# Side-chain replacements in a minibinder for a SnoaL-like protein

The target, a SnoaL-like domain-containing protein from the Terrabacteria group: MPTPEPDPTLAMLRRLENAVNAHDLDAVVDCFASDYLNETPAHPARGFTGSEQVRRNWTEIFGGVPDLRARVLRWAVDGDTIWGEWEMVGTRRDGHPHLMRGVIVFGVDDGRAKWSRFYLEPVDDSPVGVEPTVHAQVGAR

The starting design, a 66-residue minibinder: NKRKIKAEELDELYEEFKKSEFYKKYGKNDILLFAGFYKFLKSKNIELDKEFRKKMNKMLDKILGR

The site had two parts. Binder helix 3 laid Ile31, Leu32, Phe34, Ala35 and Tyr38 along the target stretch from Thr59 to Asp67, while its Lys39 reached target His23. Helix 4 presented Arg53, Asn57 and Asp61 to the target loop around Arg93, with Asp61 forming a salt bridge.

All structures and effects described here were computed and judged at the modelled interface, not measured. Each step modified the current lead, the best design up to that point.

## 1. Lys39Tyr

With Lys39Tyr, recognition of the target was predicted to deteriorate sharply. The lysine had hydrogen-bonded to target His23 and the backbone of target Pro66, whereas the variant could not be placed reliably. A rigid ring probably could not reproduce the reach of that flexible amine.

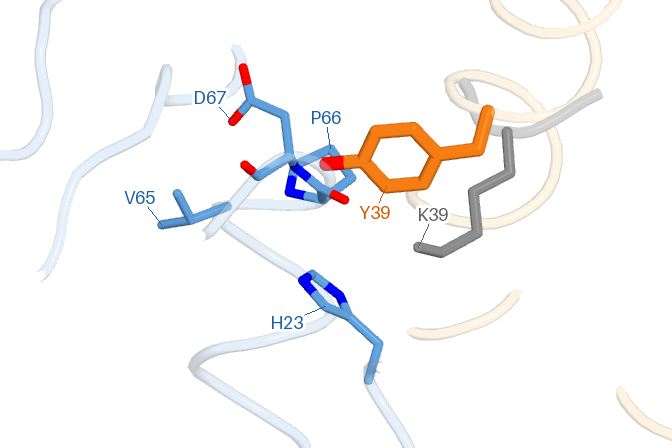
Lys39Tyr overlaid on the earlier pose, with the old side chain gray, the new one orange and target residues, including His23 and Pro66, blue. The close-ups each come from a single predicted structure, whose polar contacts are dashed; some don't hold up in repeat predictions, and the text doesn't count them.

## 2. Ile31Ala

According to the model, Ile31Ala likely had little effect on binding. Isoleucine had packed against target Thr59 and Glu60; alanine only grazed Thr59 and Gly63, and binder Lys39 lost its hydrogen bond to target His23. Both interactions appeared dispensable, but the starting design remained the current lead.

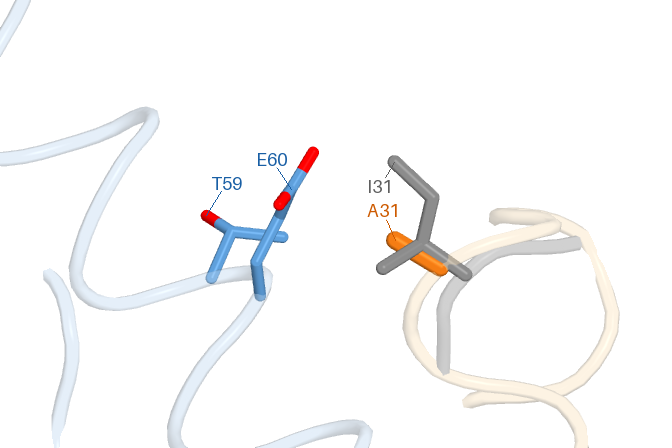
Ile31Ala beside target Thr59 and Glu60.

## 3. Lys39Tyr, Arg53Phe and Asn57Asp

This step combined Lys39Tyr, Arg53Phe and Asn57Asp. Relative to the current lead, predicted affinity was greatly lowered. All three original residues had hydrogen-bonded to the target, and no dependable binding mode remained. Lys39Tyr had been damaging alone, so the result said little about its companions.

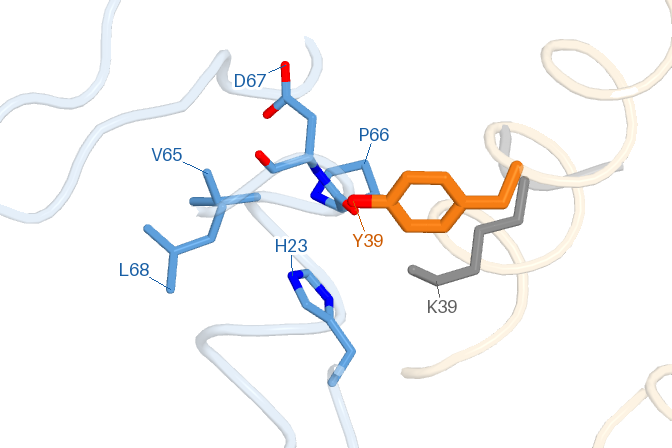
Lys39Tyr superimposed on the earlier pose, near target His23, Pro66 and Asp67.

## 4. Arg53Phe

With Arg53Phe alone, recognition was expected to continue essentially unaltered. The arginine had hydrogen-bonded to the backbone of target Arg92 and Arg93 and rested on Gly95. Phenylalanine instead lay against all three and Thr91, while binder Lys50 gained contact with target Gly95. Packing apparently compensated for the lost bonds, but the replacement was not kept at this step.

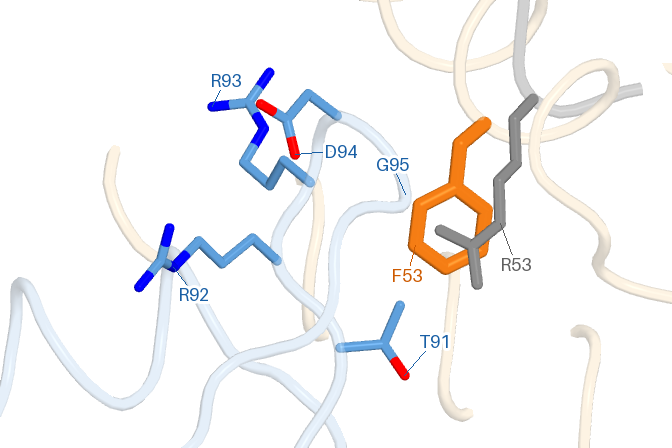
Arg53Phe against target residues Thr91 to Gly95.

## 5. Phe52Leu, Arg53Phe and Asn57Asp

The model indicated that Phe52Leu, Arg53Phe and Asn57Asp together likely enhanced binding. Binder Asn57 had hydrogen-bonded to target Arg93; aspartate, similar in size but negative, formed a salt bridge with it. Binder Phe53 packed against target Pro66 and Thr91 to Arg93, while position 52 had no lasting target contact in either form. Binder Lys50 and Lys54 gained contact with target Gly95 and Asp94, respectively, although Lys39 lost its bond to the target backbone.

Charge pairing was a plausible explanation, since Arg53Phe alone had been neutral, but neither Asn57Asp nor Phe52Leu was isolated. All three replacements entered the current lead.

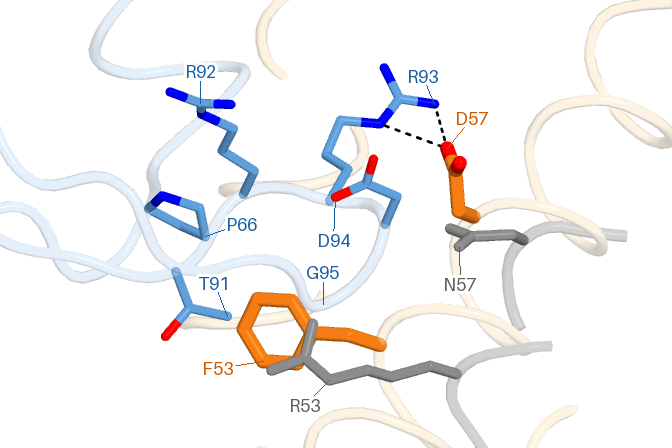
Arg53Phe and Asn57Asp with target Pro66 and Thr91 to Gly95.

## 6. Ile31Ala

Ile31Ala was tried in this new background. Computed affinity was neither clearly raised nor lowered. Packing against target Thr59 and Glu60 gave way to glancing contact with these and Gly63, again suggesting that bulk here contributed little. The current lead kept its isoleucine.

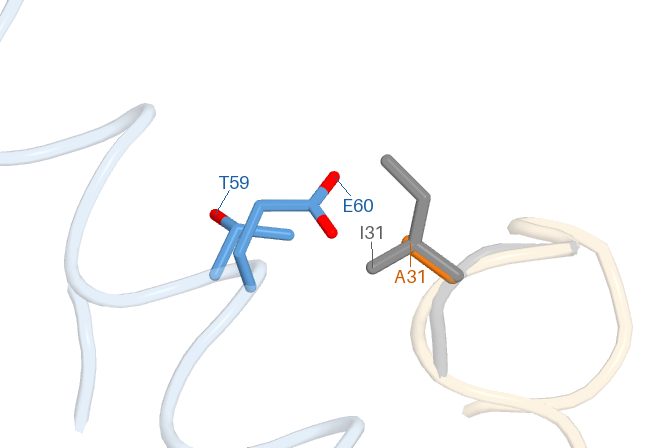
Ile31Ala next to target Thr59 and Glu60.

## 7. Phe34Tyr, Ala35Ile and Lys54Arg

Once Phe34Tyr, Ala35Ile and Lys54Arg were made, predicted recognition deteriorated severely. Binder Phe34 had contacted target Pro66 and Arg93, Ala35 had sat against target Gly63 and Pro66, and Lys54 had touched target Asp94. The variant had no trustworthy placement. Enlarging closely fitted side chains may have caused crowding, though no single replacement could be blamed.

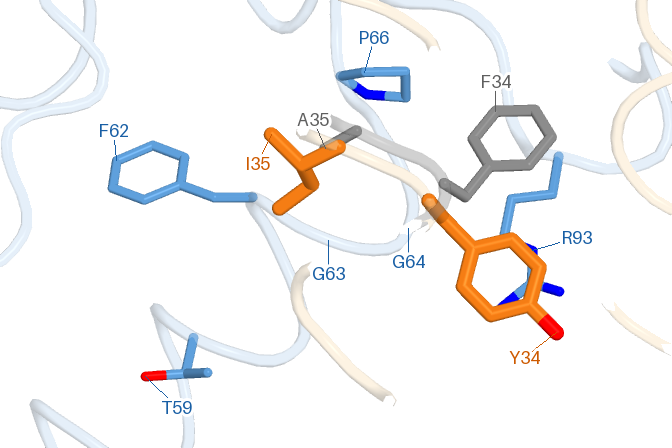
Ala35Ile and Phe34Tyr overlaid on the earlier pose, near target Gly63, Pro66 and Arg93.

## 8. Lys6Ser

By the model's account, Lys6Ser likely diminished binding greatly. Neither residue at this binder loop position made sustained contact with the target, so the contacts did not explain the loss.

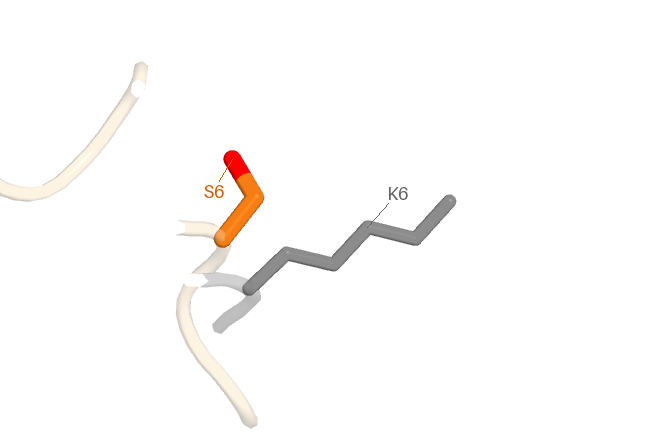
Lys6Ser, with no target residue near enough to draw.

## 9. Phe37Leu

Next came Phe37Leu, in helix 3. Against the current lead, modelled affinity was much lower. Neither side chain steadily engaged the target. The ring may have supported the binder's own fold, but the interface offered no direct explanation.

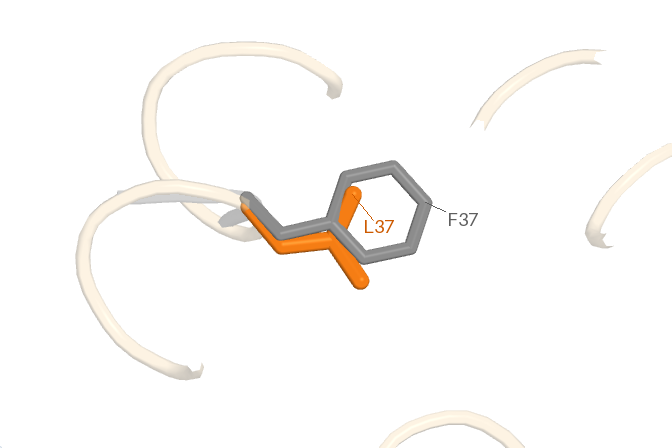
Phe37Leu, with no target residue within drawing range.

## 10. Ile31Val, Leu32Phe and Phe53Leu

With Ile31Val, Leu32Phe and Phe53Leu, recognition was expected to deteriorate greatly. Binder Ile31 and Leu32 had both met target Thr59, and Phe53 had covered target Pro66 and Thr91 to Arg93. The variant's position was uncertain. Extra bulk at 32 or loss of the flat ring at 53 could have been responsible, but the effects were not separated.

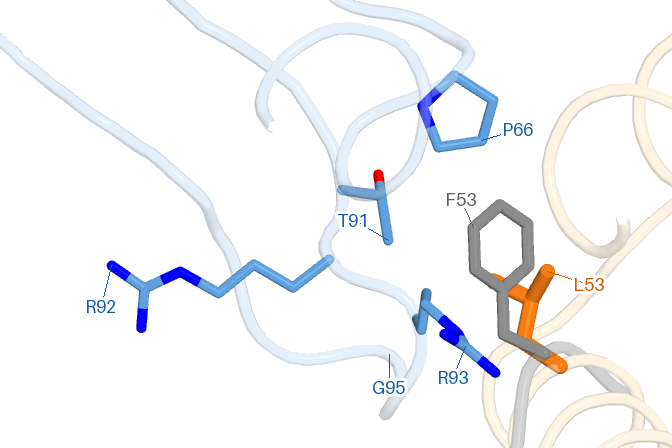
Phe53Leu near target Pro66, Thr91, Arg92, Arg93 and Gly95.

## 11. Ile31Ser, Ala35Leu and Lys55Ala

The model suggested that Ile31Ser, Ala35Leu and Lys55Ala likely diminished binding. Serine only brushed the target helix where isoleucine had packed. At 35, alanine's contacts with target Gly63 and Pro66 became leucine's with His23, Phe62 and Pro66. Binder position 55, in helix 4, had no regular partner before or after. The leucine reached new neighbours, but perhaps at the cost of the close approach that a methyl group allowed against glycine.

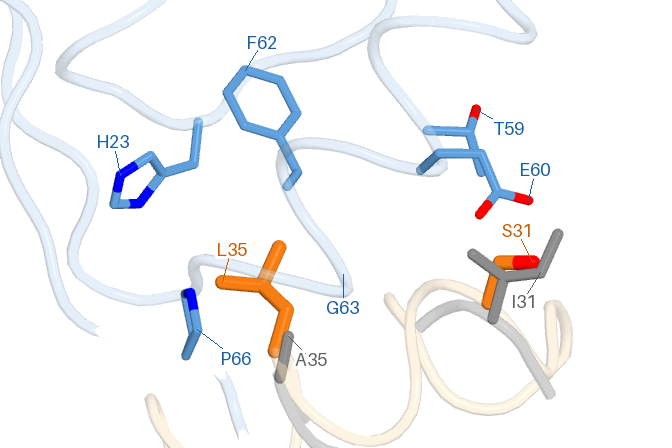
Ala35Leu and Ile31Ser with target His23, Thr59, Phe62, Gly63 and Pro66.

## 12. Leu48Met

This step introduced Leu48Met. Predicted affinity stayed about level with the current lead, which was retained. One hydrophobic side chain replaced another of similar size in a binder loop, and neither held a contact with the target.

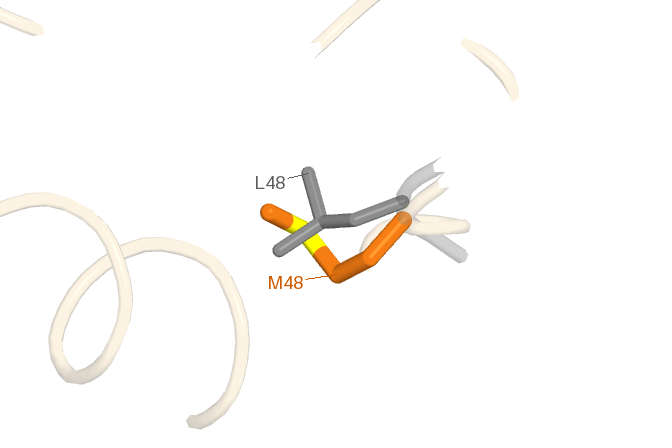
Leu48Met, with no target residue close enough to show.

## 13. Phe34Met

When Phe34Met was made, computed recognition deteriorated sharply. The ring had spanned both parts of the site, touching target Pro66 and Arg93; with methionine, no convincing complex emerged. Aromatic faces pack well against proline and arginine, and a flexible hydrophobic chain was apparently no substitute.

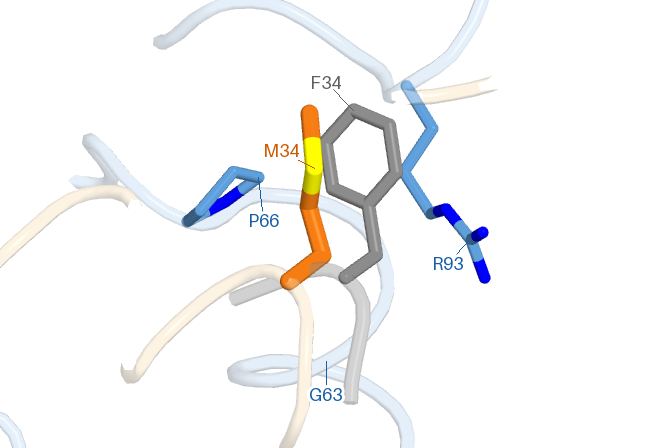
Phe34Met among target Gly63, Pro66 and Arg93.

## 14. Ile31Gln, Ala35Tyr and Asp57Tyr

Judging from the model, Ile31Gln, Ala35Tyr and Asp57Tyr likely weakened binding severely. The old residues had supplied packing along the target helix and a salt bridge to target Arg93, and the variant could not be positioned with confidence. Crowding at 35 and loss of charge at 57 were both plausible causes.

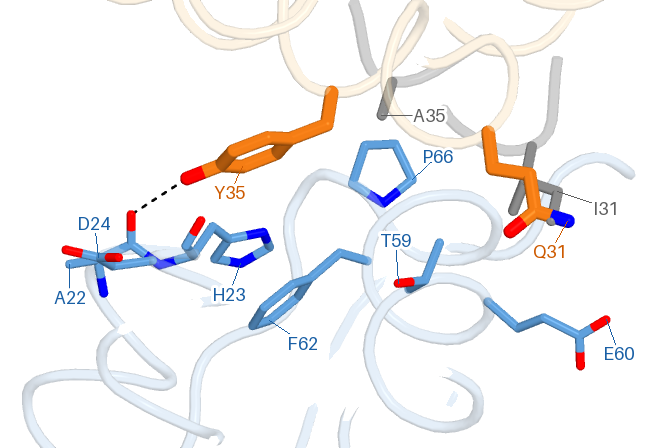
Ala35Tyr and Ile31Gln near target His23, Thr59, Glu60, Phe62 and Pro66.

## 15. Ile31Ser, Leu48Val and Leu52Phe

Here Ile31Ser and Leu48Val accompanied the reversion Leu52Phe. Expected affinity fell far below that of the current lead. Serine gave up packing on target Thr59 and Glu60 for a faint touch on Gly63, while binder Lys54 gained contact with target Gly95. Binder positions 48 and 52 still lacked stable target contacts. Since alanine had been tolerated at 31, lost bulk seemed an insufficient explanation; serine's polarity or altered packing within the binder may have mattered.

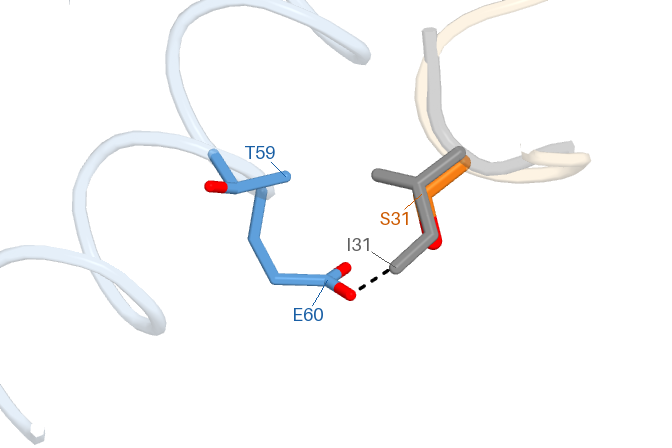
Ile31Ser beside target Thr59 and Glu60.

## 16. Phe34Ser

With Phe34Ser, recognition was predicted to deteriorate greatly. The small polar side chain lacked the surface that had met target Pro66 and Arg93, and the model settled on no reliable arrangement. Together with Phe34Met, this suggested a need for the ring itself.

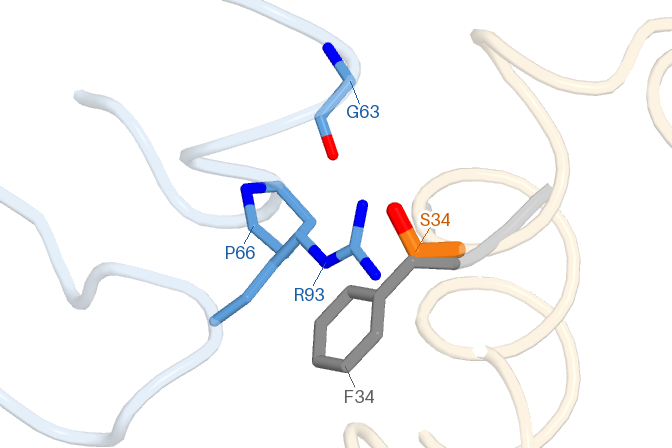
Phe34Ser superimposed on the earlier pose, with target Gly63, Pro66 and Arg93.

## 17. Leu60Val

According to the model, Leu60Val in helix 4 likely enhanced binding. Leucine had made no persistent target contact, and valine only grazed target Arg93. Elsewhere, binder Lys39 regained its hydrogen bond to the backbone of target Pro66, and binder Lys50 gained packing and a hydrogen bond with target His96. The shorter side chain may have acted indirectly, letting the helices settle differently. This variant became the current lead.

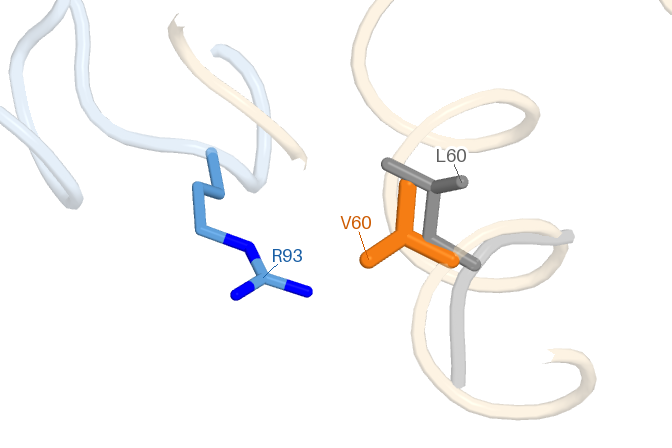
Leu60Val near target Arg93.

## 18. Ile31Tyr, Leu32Thr and Asp57Trp

This step brought Ile31Tyr, Leu32Thr and Asp57Trp. Relative to the current lead, modelled affinity was greatly lowered. Binder Ile31 and Leu32 had packed against target Thr59, and Asp57 had paired with target Arg93; no credible docking remained. Exchanging that carboxylate for a bulky neutral ring was a plausible cause, although the helix 3 replacements could have contributed.

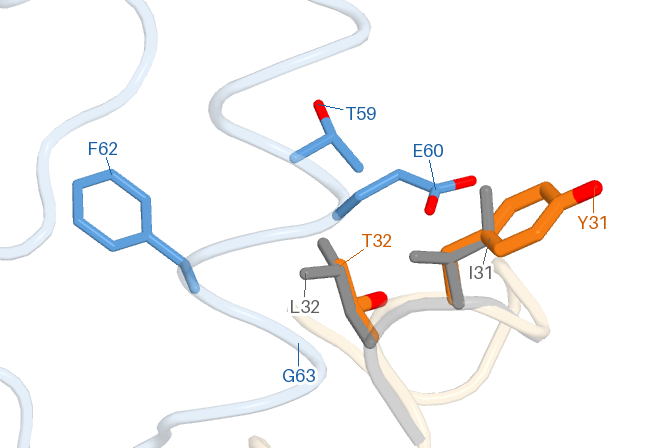
Ile31Tyr and Leu32Thr overlaid on the earlier pose, near target Thr59, Glu60, Phe62 and Gly63.

## The resulting design and the target's preferences

The best design came from step 17 and carried Phe52Leu, Arg53Phe, Asn57Asp and Leu60Val. It was predicted to bind far better than the start, with a confidently modelled interface.

Its sequence: NKRKIKAEELDELYEEFKKSEFYKKYGKNDILLFAGFYKFLKSKNIELDKELFKKMDKMVDKILGR

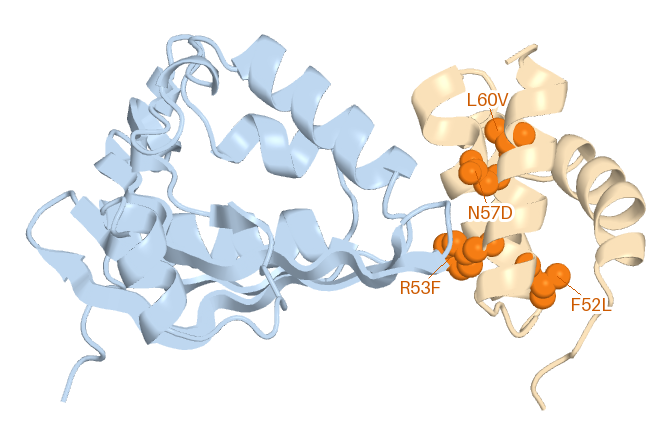
The final complex, with the target pale blue, the binder pale orange and side chains differing from the start as orange spheres.

On binder helix 3, the predictions favored phenylalanine at 34 against target Pro66 and Arg93, and lysine over tyrosine at 39, within reach of target His23 and the Pro66 backbone. A small residue at 35 seemed preferable, although larger ones were tested only in combinations. Binder Leu32 and Tyr38 supplied further packing, and position 31 accepted isoleucine or alanine.

On helix 4, the favored arrangement surrounded target Arg93 with an aromatic ring at 53 and carboxylates at 57 and 61, while binder Lys50 and Lys54 met target Asp94 to His96. Leucine at 52 accompanied one predicted gain, and valine at 60 produced another.

The predictions argued against removing the ring at 34 and, less directly, against adding bulk at 35 or exchanging Asp57 for an aromatic residue. They also favored keeping binder Lys6 and Phe37, whose replacement was costly even though neither had a steady partner on the target.